Substitutions in a minibinder against a helix-turn-helix regulator

The starting design is a helical minibinder of 69 residues, and its target is a helix-turn-helix transcriptional regulator from Actinomycetes, or possibly one domain of it. Every structure and every effect on binding described here is computed rather than measured.

Target sequence: MKRKVGYTWRLREAMAQHRIFTATELVPLLRERGIDLSASQVHRLVSGTPERLSLQVLSALCDILSCTPADLVTTTAENAGVRKTATGDLATPPANVAKLRPRPARILPDA

Starting binder: SIAELMDGYDLIRVGYEYMGAGKEETLALANYYLNKAKEALKEADEEDREAAIDLIASFEEFIREVEAQ

Predicted structure:
């Protein structure tokens, strides 16, 4: 039985609860905590769904917003299709392979 | 500037998601700013080019999200 996991990135929501509405407001706050990111990089962090995030950046965001990692990341998990048994000879060769996906749990954010 | 357009994206999203802005008003404003981001891309230097491309993609994705609601 395979497991399908996902997550929701809630940074913008946490920012809004602290009346921080733009990514550019975060830039100096992150710099105060040793995180040097450009306005464009911070905007990507706020507006996208990062597939990689350093724990140092996560820690800085939690300090700025007085929250915990669980406030910024909501995880999900469920059983993936049971019809993918040992007899599933479909191709897969997906290398690719893809597959499926949650709508994609890929390196890049798939919506 | 590209920074001002990034702030615009953020404020449009906050207005829609948290401040009760209407769907049609939001789409009109998002499309206006999308066009401004496309104009900015044409004039962007190397430093701003990637940011402009990302912002255009963000507006297009947001517009699709709003249209689906």
């Amino acid at each position: 039985m395979k497991r399908k996991v996902g997550y929701t990135w809630r940074l913008r929501e946490a920012m809004a609860q602290h009346r921080i509405f733009t990514a550019t407001e975060l830039v100096p706050l992150l710099r105060e905590r040793g995180i040097d990111l450009s306005a464009s990089q911070v905007h990507r962090l706020v507006s996208g769904t990062p597939e990689r995030l350093s724990l140092q950046v996560l820690s800085a965001l939690c300090d700025i917003l007085s929250c915990t990692p669980a406030d910024l990341v909501t995880t999900t998990a469920e059983n993936a299709g049971v019809r993918k048994t040992a007899t599933g000879d479909l191709a897969t060769p997906p290398a690719n392979v893809a597959k499926l996906r949650p709508r994609p749990a890929r390196i890049l954010p798939d919506a | 500037s590209i920074a001002e357009l990034m702030d615009g994206y953020d404020l449009i999203r906050v207005g829609y998601e948290y401040m009760g802005a209407g769907k049609e008003e939001t789409l009109a404003l998002a499309n206006y700013y999308l066009n401004k981001a496309k104009e900015a891309l044409k004039e962007a230097d190397e430093e701003d080019r990637e940011a402009a491309i990302d912002l255009i993609a963000s507006f297009e994705e947001f517009i699709r999200e709003v249209e689906a609601q």

The binder lays its first helix against the target. Binder D10 forms a salt bridge with target R12, touches T22, and hydrogen-bonds to H43 and the backbone of A23. Around it, binder M6 and Y9 rest against target H43, while binder D7 and L11 meet target T22. Farther along, binder V14 and M19 contact target F21, and binder Y18 lies against target E13 and A16. From the third helix, binder E50 and D54 pair with target R44.

Each candidate adds one or more substitutions to the incumbent, the best design so far, and is compared with it. Substitutions always refer to the binder.

1. D7N+Y9W has a strongly negative predicted effect. In the incumbent, binder D7 touches target T22 and hydrogen-bonds to T24, while binder Y9 leans on target H43. The candidate has no reliable pose, so its contacts cannot be read. Either the lost charge or the bulkier ring could be responsible.

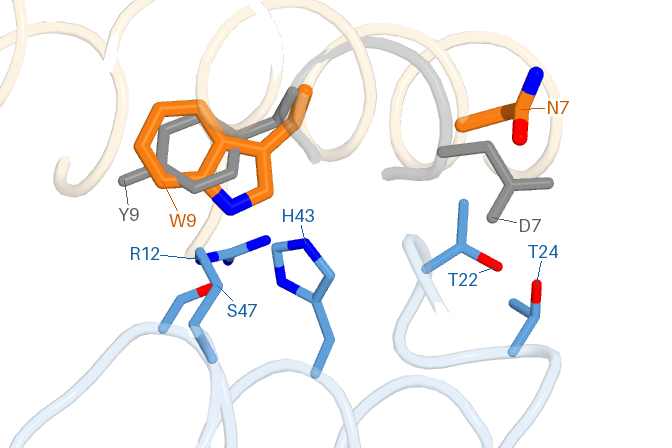
D7N+Y9W laid onto the earlier pose near target T22, T24 and H43, with old side chains gray, new ones orange and target residues blue. Throughout, dashed lines are the polar contacts of just the one model drawn; the text goes by what most predictions agree on, which may be fewer bonds.

2. Y9L+E61T is expected to reduce affinity. Leucine only grazes target H43, where tyrosine sits firmly, and position 61 in the third helix has no lasting target contact with either side chain. Losing the aromatic ring against histidine is the likelier cause, although the substitutions are not tested separately.

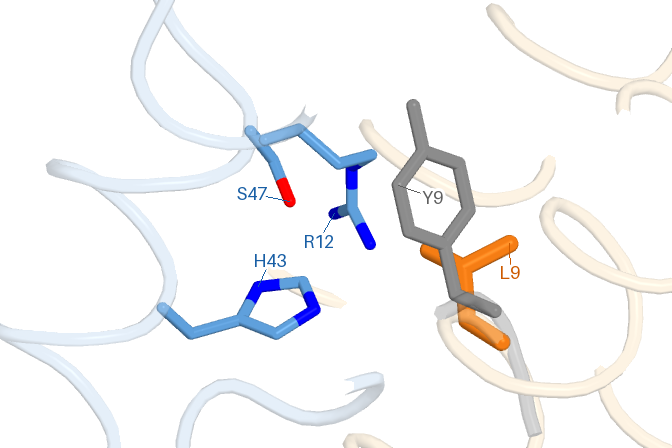
Y9L with target R12, H43 and S47.

3. With Y18N, the modelled interaction gets weaker. The small, polar asparagine keeps none of the tyrosine's contacts with target E13 and A16, and neighbouring binder M19 also loses target F21. A large side chain here seems to hold the end of the first helix against the target.

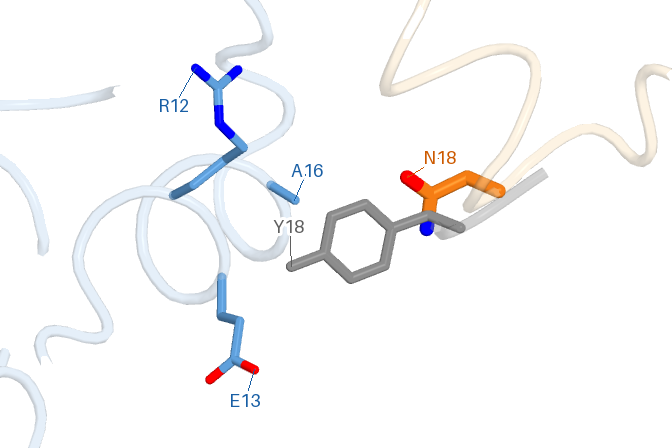
Y18N beside target R12, E13 and A16.

4. The predicted effect of M6L is negative. Methionine spreads across target A39, S40 and H43, and its backbone hydrogen-bonds to H43. Leucine still touches A39 and H43 but gives up S40 and the hydrogen bond. Both residues are hydrophobic, so shape probably matters: a flexible, unbranched chain may follow this surface better.

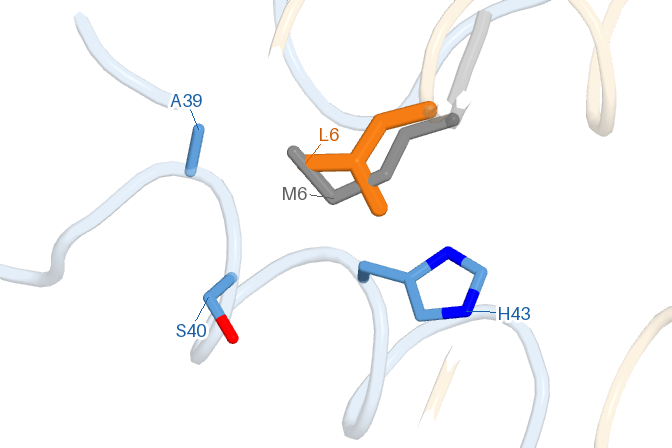
M6L with target A39, S40 and H43.

5. D7S is expected to reduce affinity sharply. Serine keeps the contact with target T22 and a hydrogen bond to T24, but no longer nestles against T24. Binder D10 loses its salt bridge to target R12, and both D10 and M6 lose their hydrogen bonds to target H43. New links from binder E17, D54 and S58 to target R12, S40 and H43, respectively, do not compensate. The pattern suggests that the binder shifts into a poorer position.

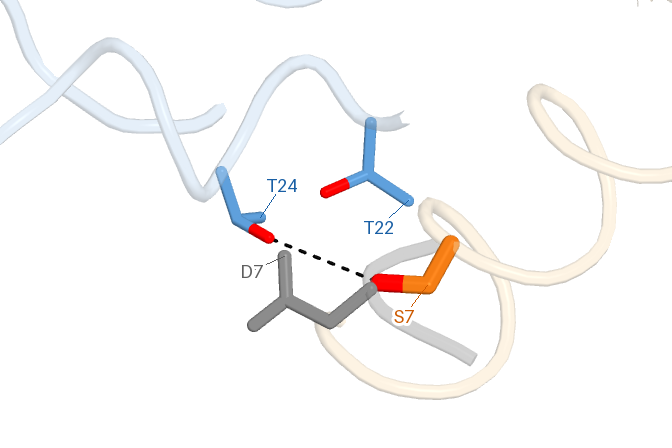
D7S next to target T22 and T24.

6. E17K makes the modelled interaction weaker. Glutamate, late in the first helix, only brushes target R12, and lysine finds no stable partner. Binder Y18 also loses its contact with target E13. Reversing the charge near an arginine may be unfavorable in this setting, where binder R13 already places a positive charge close by.

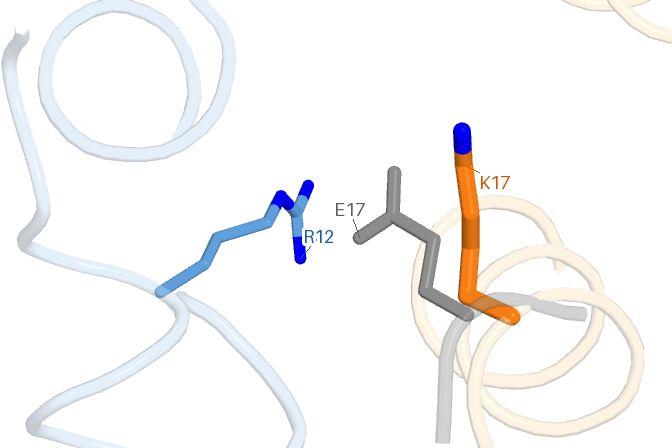
E17K and target R12.

7. For D10K, the predicted effect is strongly negative. Aspartate ties together target R12, H43 and the A23 backbone, whereas the lysine candidate cannot be placed with confidence. A long, positive side chain would be expected to repel the arginine, and it cannot accept hydrogen bonds as a carboxylate does.

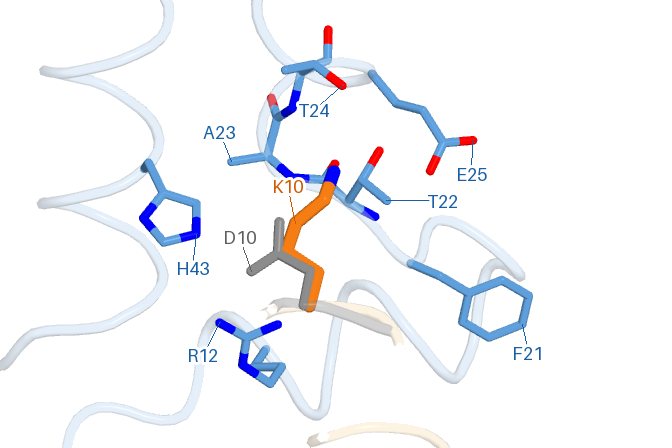
D10K laid onto the earlier pose, among target R12, T22, A23 and H43.

8. D10E+E17A greatly weakens the modelled interaction. No dependable pose emerges to show what becomes of the polar network around binder D10 or the faint contact of binder E17 with target R12. Glutamate preserves the charge at position 10, so its extra length is a suspect, but this pair cannot rule out a cost from E17A.

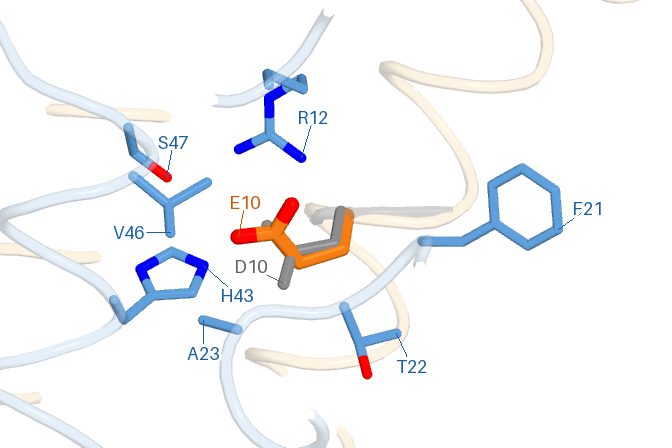
D10E laid onto the earlier pose, with target R12, T22, A23 and H43.

9. S58L is expected to enhance affinity greatly. Serine, in the third helix, has no persistent contact with the target, while leucine reaches target S47 and settles against it. The larger, nonpolar side chain probably fills unused space and extends the contact surface. This candidate replaces the starting design as the incumbent, and S58L is carried forward.

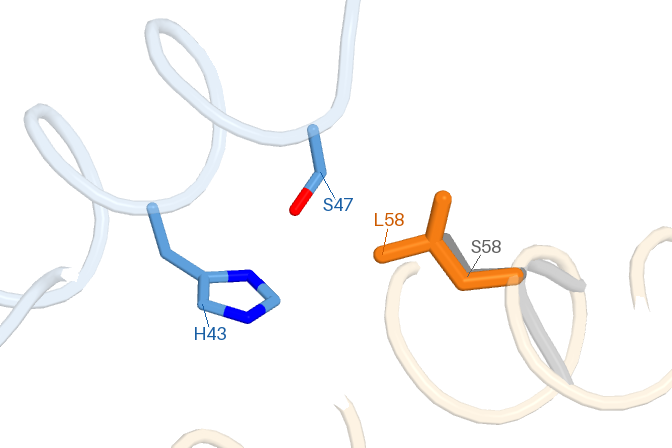
S58L near target H43 and S47, with the old binder laid onto the new pose.

10. G8R+E17R has a negative predicted effect. Position 8, in the first helix, makes no regular target contact before or after. Arginine at 17 loses the glutamate's glancing contact with target R12, and binder Y18 comes away from target A16. As with E17K, extra positive charge near binder R13 and target R12 may be the trouble, though neither substitution is isolated here.

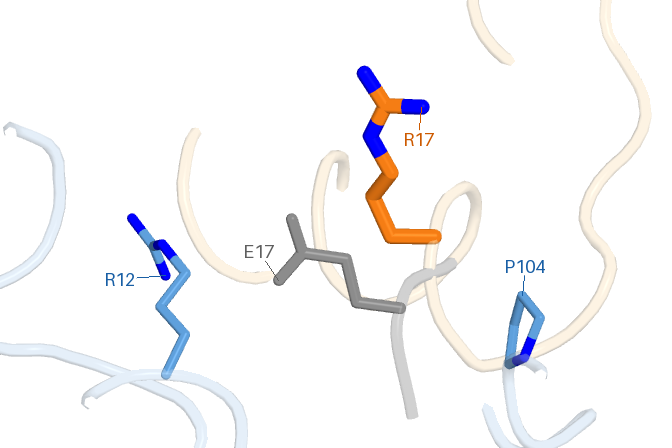
E17R with target R12 and P104.

11. With R13V+E17R, the modelled interaction gets stronger. Binder R13 touches target R12 at the price of bringing like charges together, and valine keeps the contact without the charge. That relief plausibly explains the gain, but the new binder R17 is itself close to target R12, so the credit belongs to the pair. The incumbent now carries R13V+E17R+S58L.

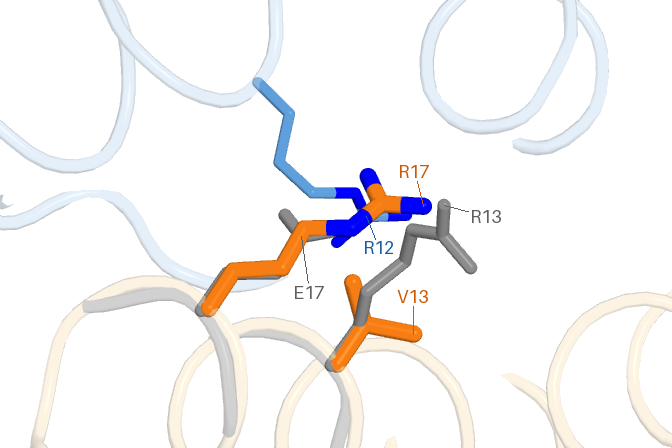
R13V+E17R beside target R12, with the old binder laid onto the new pose.

12. A21M leaves predicted affinity about the same. The position lies in the loop after the first helix, where neither alanine nor methionine engages the target. Binder D10 fits less closely against target R12, at no evident cost. Added bulk seems to offer little without a surface in reach, and the incumbent stays.

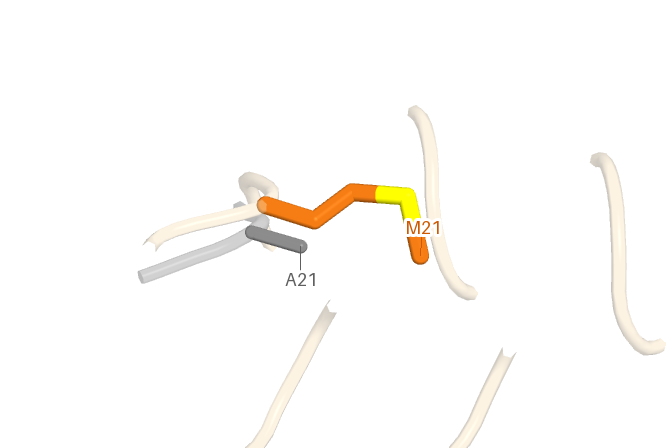
A21M, with no target residue close enough to be drawn.

13. D10E alone is expected to reduce affinity severely. The incumbent's aspartate bonds to target R12, H43 and the A23 backbone, but glutamate yields no trustworthy pose. Here the whole loss traces to a single added methylene group. The site appears to need the carboxylate at a precise distance from the helix, so matching the charge is not enough.

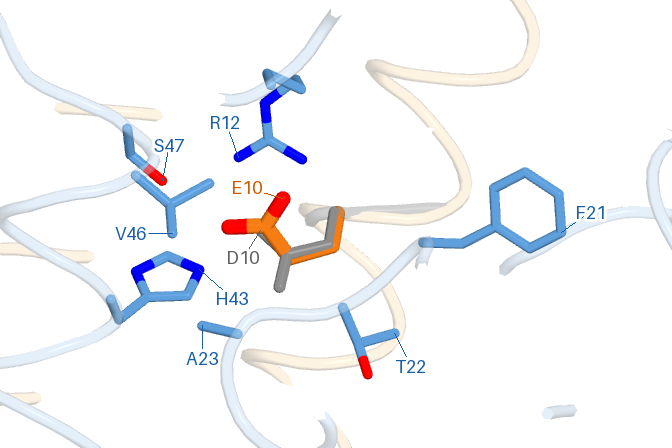
D10E laid onto the earlier pose, near target R12, F21, A23 and H43.

14. The predicted effect of G8R is neutral, and it is not kept. Neither glycine nor arginine holds a contact with the target. This hints that E17R causes the loss in candidate 10, where binder R13 is still present, although the different backgrounds make the comparison uncertain.

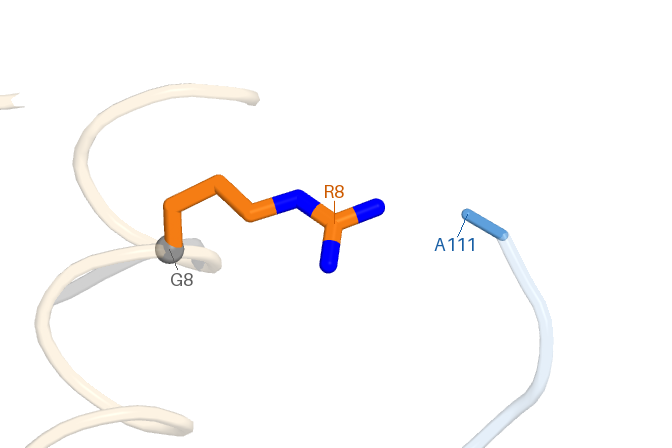
G8R and target A111, with the old binder laid onto the new pose.

15. D10P+D54A makes the modelled interaction far weaker. The pair removes both the carboxylate that meets target R12, A23 and H43 and one that pairs with target R44, and no convincing pose remains. Proline may also distort the first helix. The other results at position 10 suggest that D10P could suffice, leaving the cost of D54A unknown.

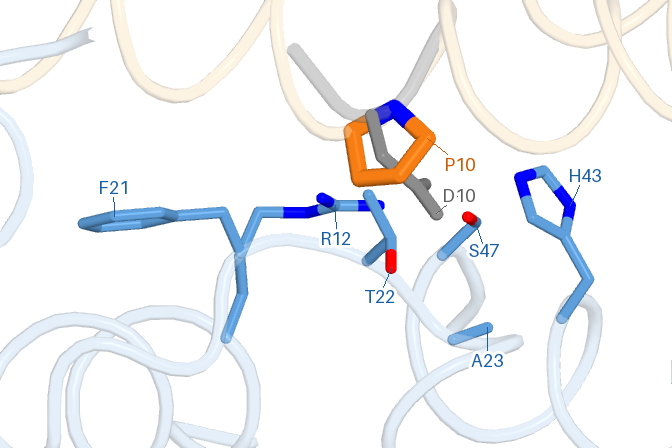
D10P laid onto the earlier pose, with target R12, T22, A23 and H43.

16. A51D is expected to leave affinity essentially unchanged. Alanine, in the third helix, just skims target S40, whereas aspartate hydrogen-bonds to it and forms a salt bridge with target R44. However, binder E50 loses its own bridge to R44, and binder M6 loses target A39. The gains and losses seem to cancel, and the incumbent stands.

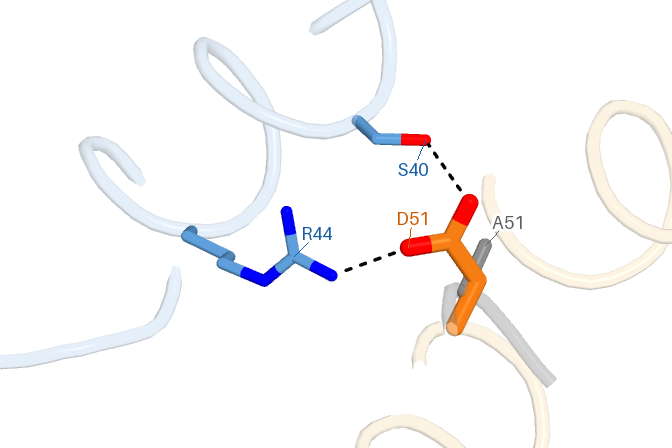
A51D with target S40 and R44.

17. With E50D, the modelled interaction holds level. Glutamate forms a salt bridge with target R44 that the shorter aspartate does not maintain. That bridge appears dispensable, perhaps because binder D54 still pairs with the same arginine. The substitution is not carried forward.

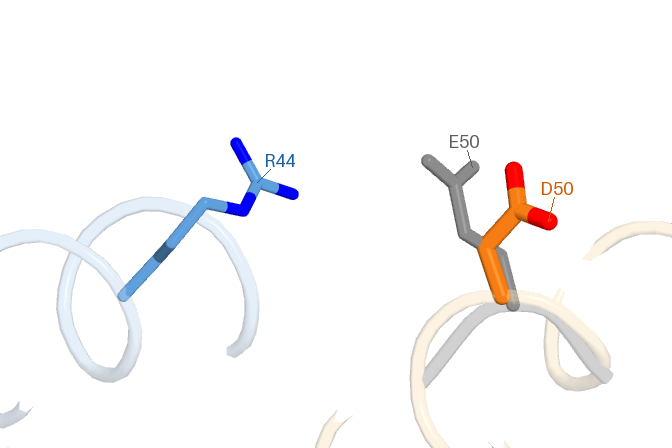
E50D beside target R44.

18. Y9F+I12D has a large negative predicted effect. In the incumbent, binder Y9 rests on target H43 and binder I12 has no sustained target contact. The candidate's pose is too uncertain to interpret. Phenylalanine keeps the ring but drops the hydroxyl, while a charge in place of isoleucine might destabilize the binder's own fold. The contacts cannot distinguish these explanations.

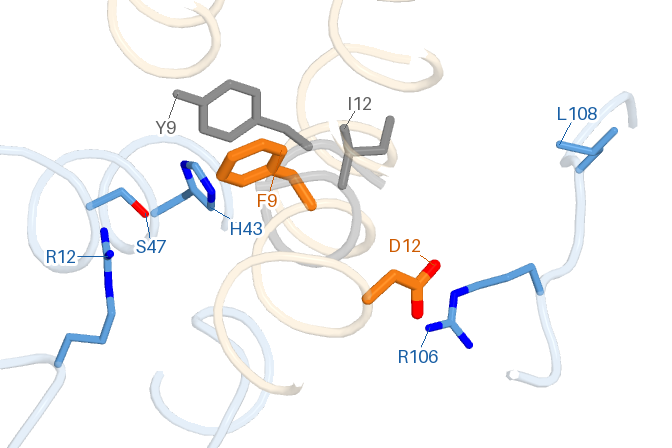
Y9F+I12D laid onto the earlier pose, near target R12, H43 and S47.

The best design overall is candidate 11, which carries R13V+E17R+S58L. Its predicted interaction is far stronger than that of the starting design, and its interface is modelled with confidence.

Final binder: SIAELMDGYDLIVVGYRYMGAGKEETLALANYYLNKAKEALKEADEEDREAAIDLIALFEEFIREVEAQ

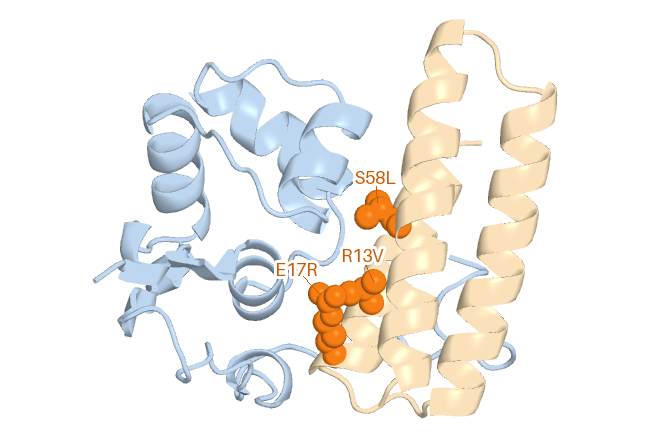
The whole final complex, with the target pale blue, the binder pale orange and the side chains of R13V+E17R+S58L as orange spheres.

For this target, the predictions favor a binder built around aspartate at position 10, where a short acidic side chain meets target R12, H43 and the A23 backbone. They also favor aspartate at 7 beside target T22 and T24, flexible methionine at 6 and tyrosine at 9 against target H43, and tyrosine at 18 over target E13 and A16, although position 9 is only ever changed alongside another. Hydrophobic binder L11, V14 and M19 cover target F21 and T22 in the model but are untested.

The clearest predicted gain comes from leucine at 58 against target S47. Valine at 13 together with arginine at 17 is also favored near target R12. An acidic partner for target R44, such as binder D54, is reasonable to keep, but rearranging the acids at 50 and 51 brings no predicted benefit, nor does enlarging positions 8 and 21. The predictions argue against lengthening or reversing the charged side chain at 10, shrinking the side chains at 7 and 18, and placing a positive charge at 17 while arginine remains at 13.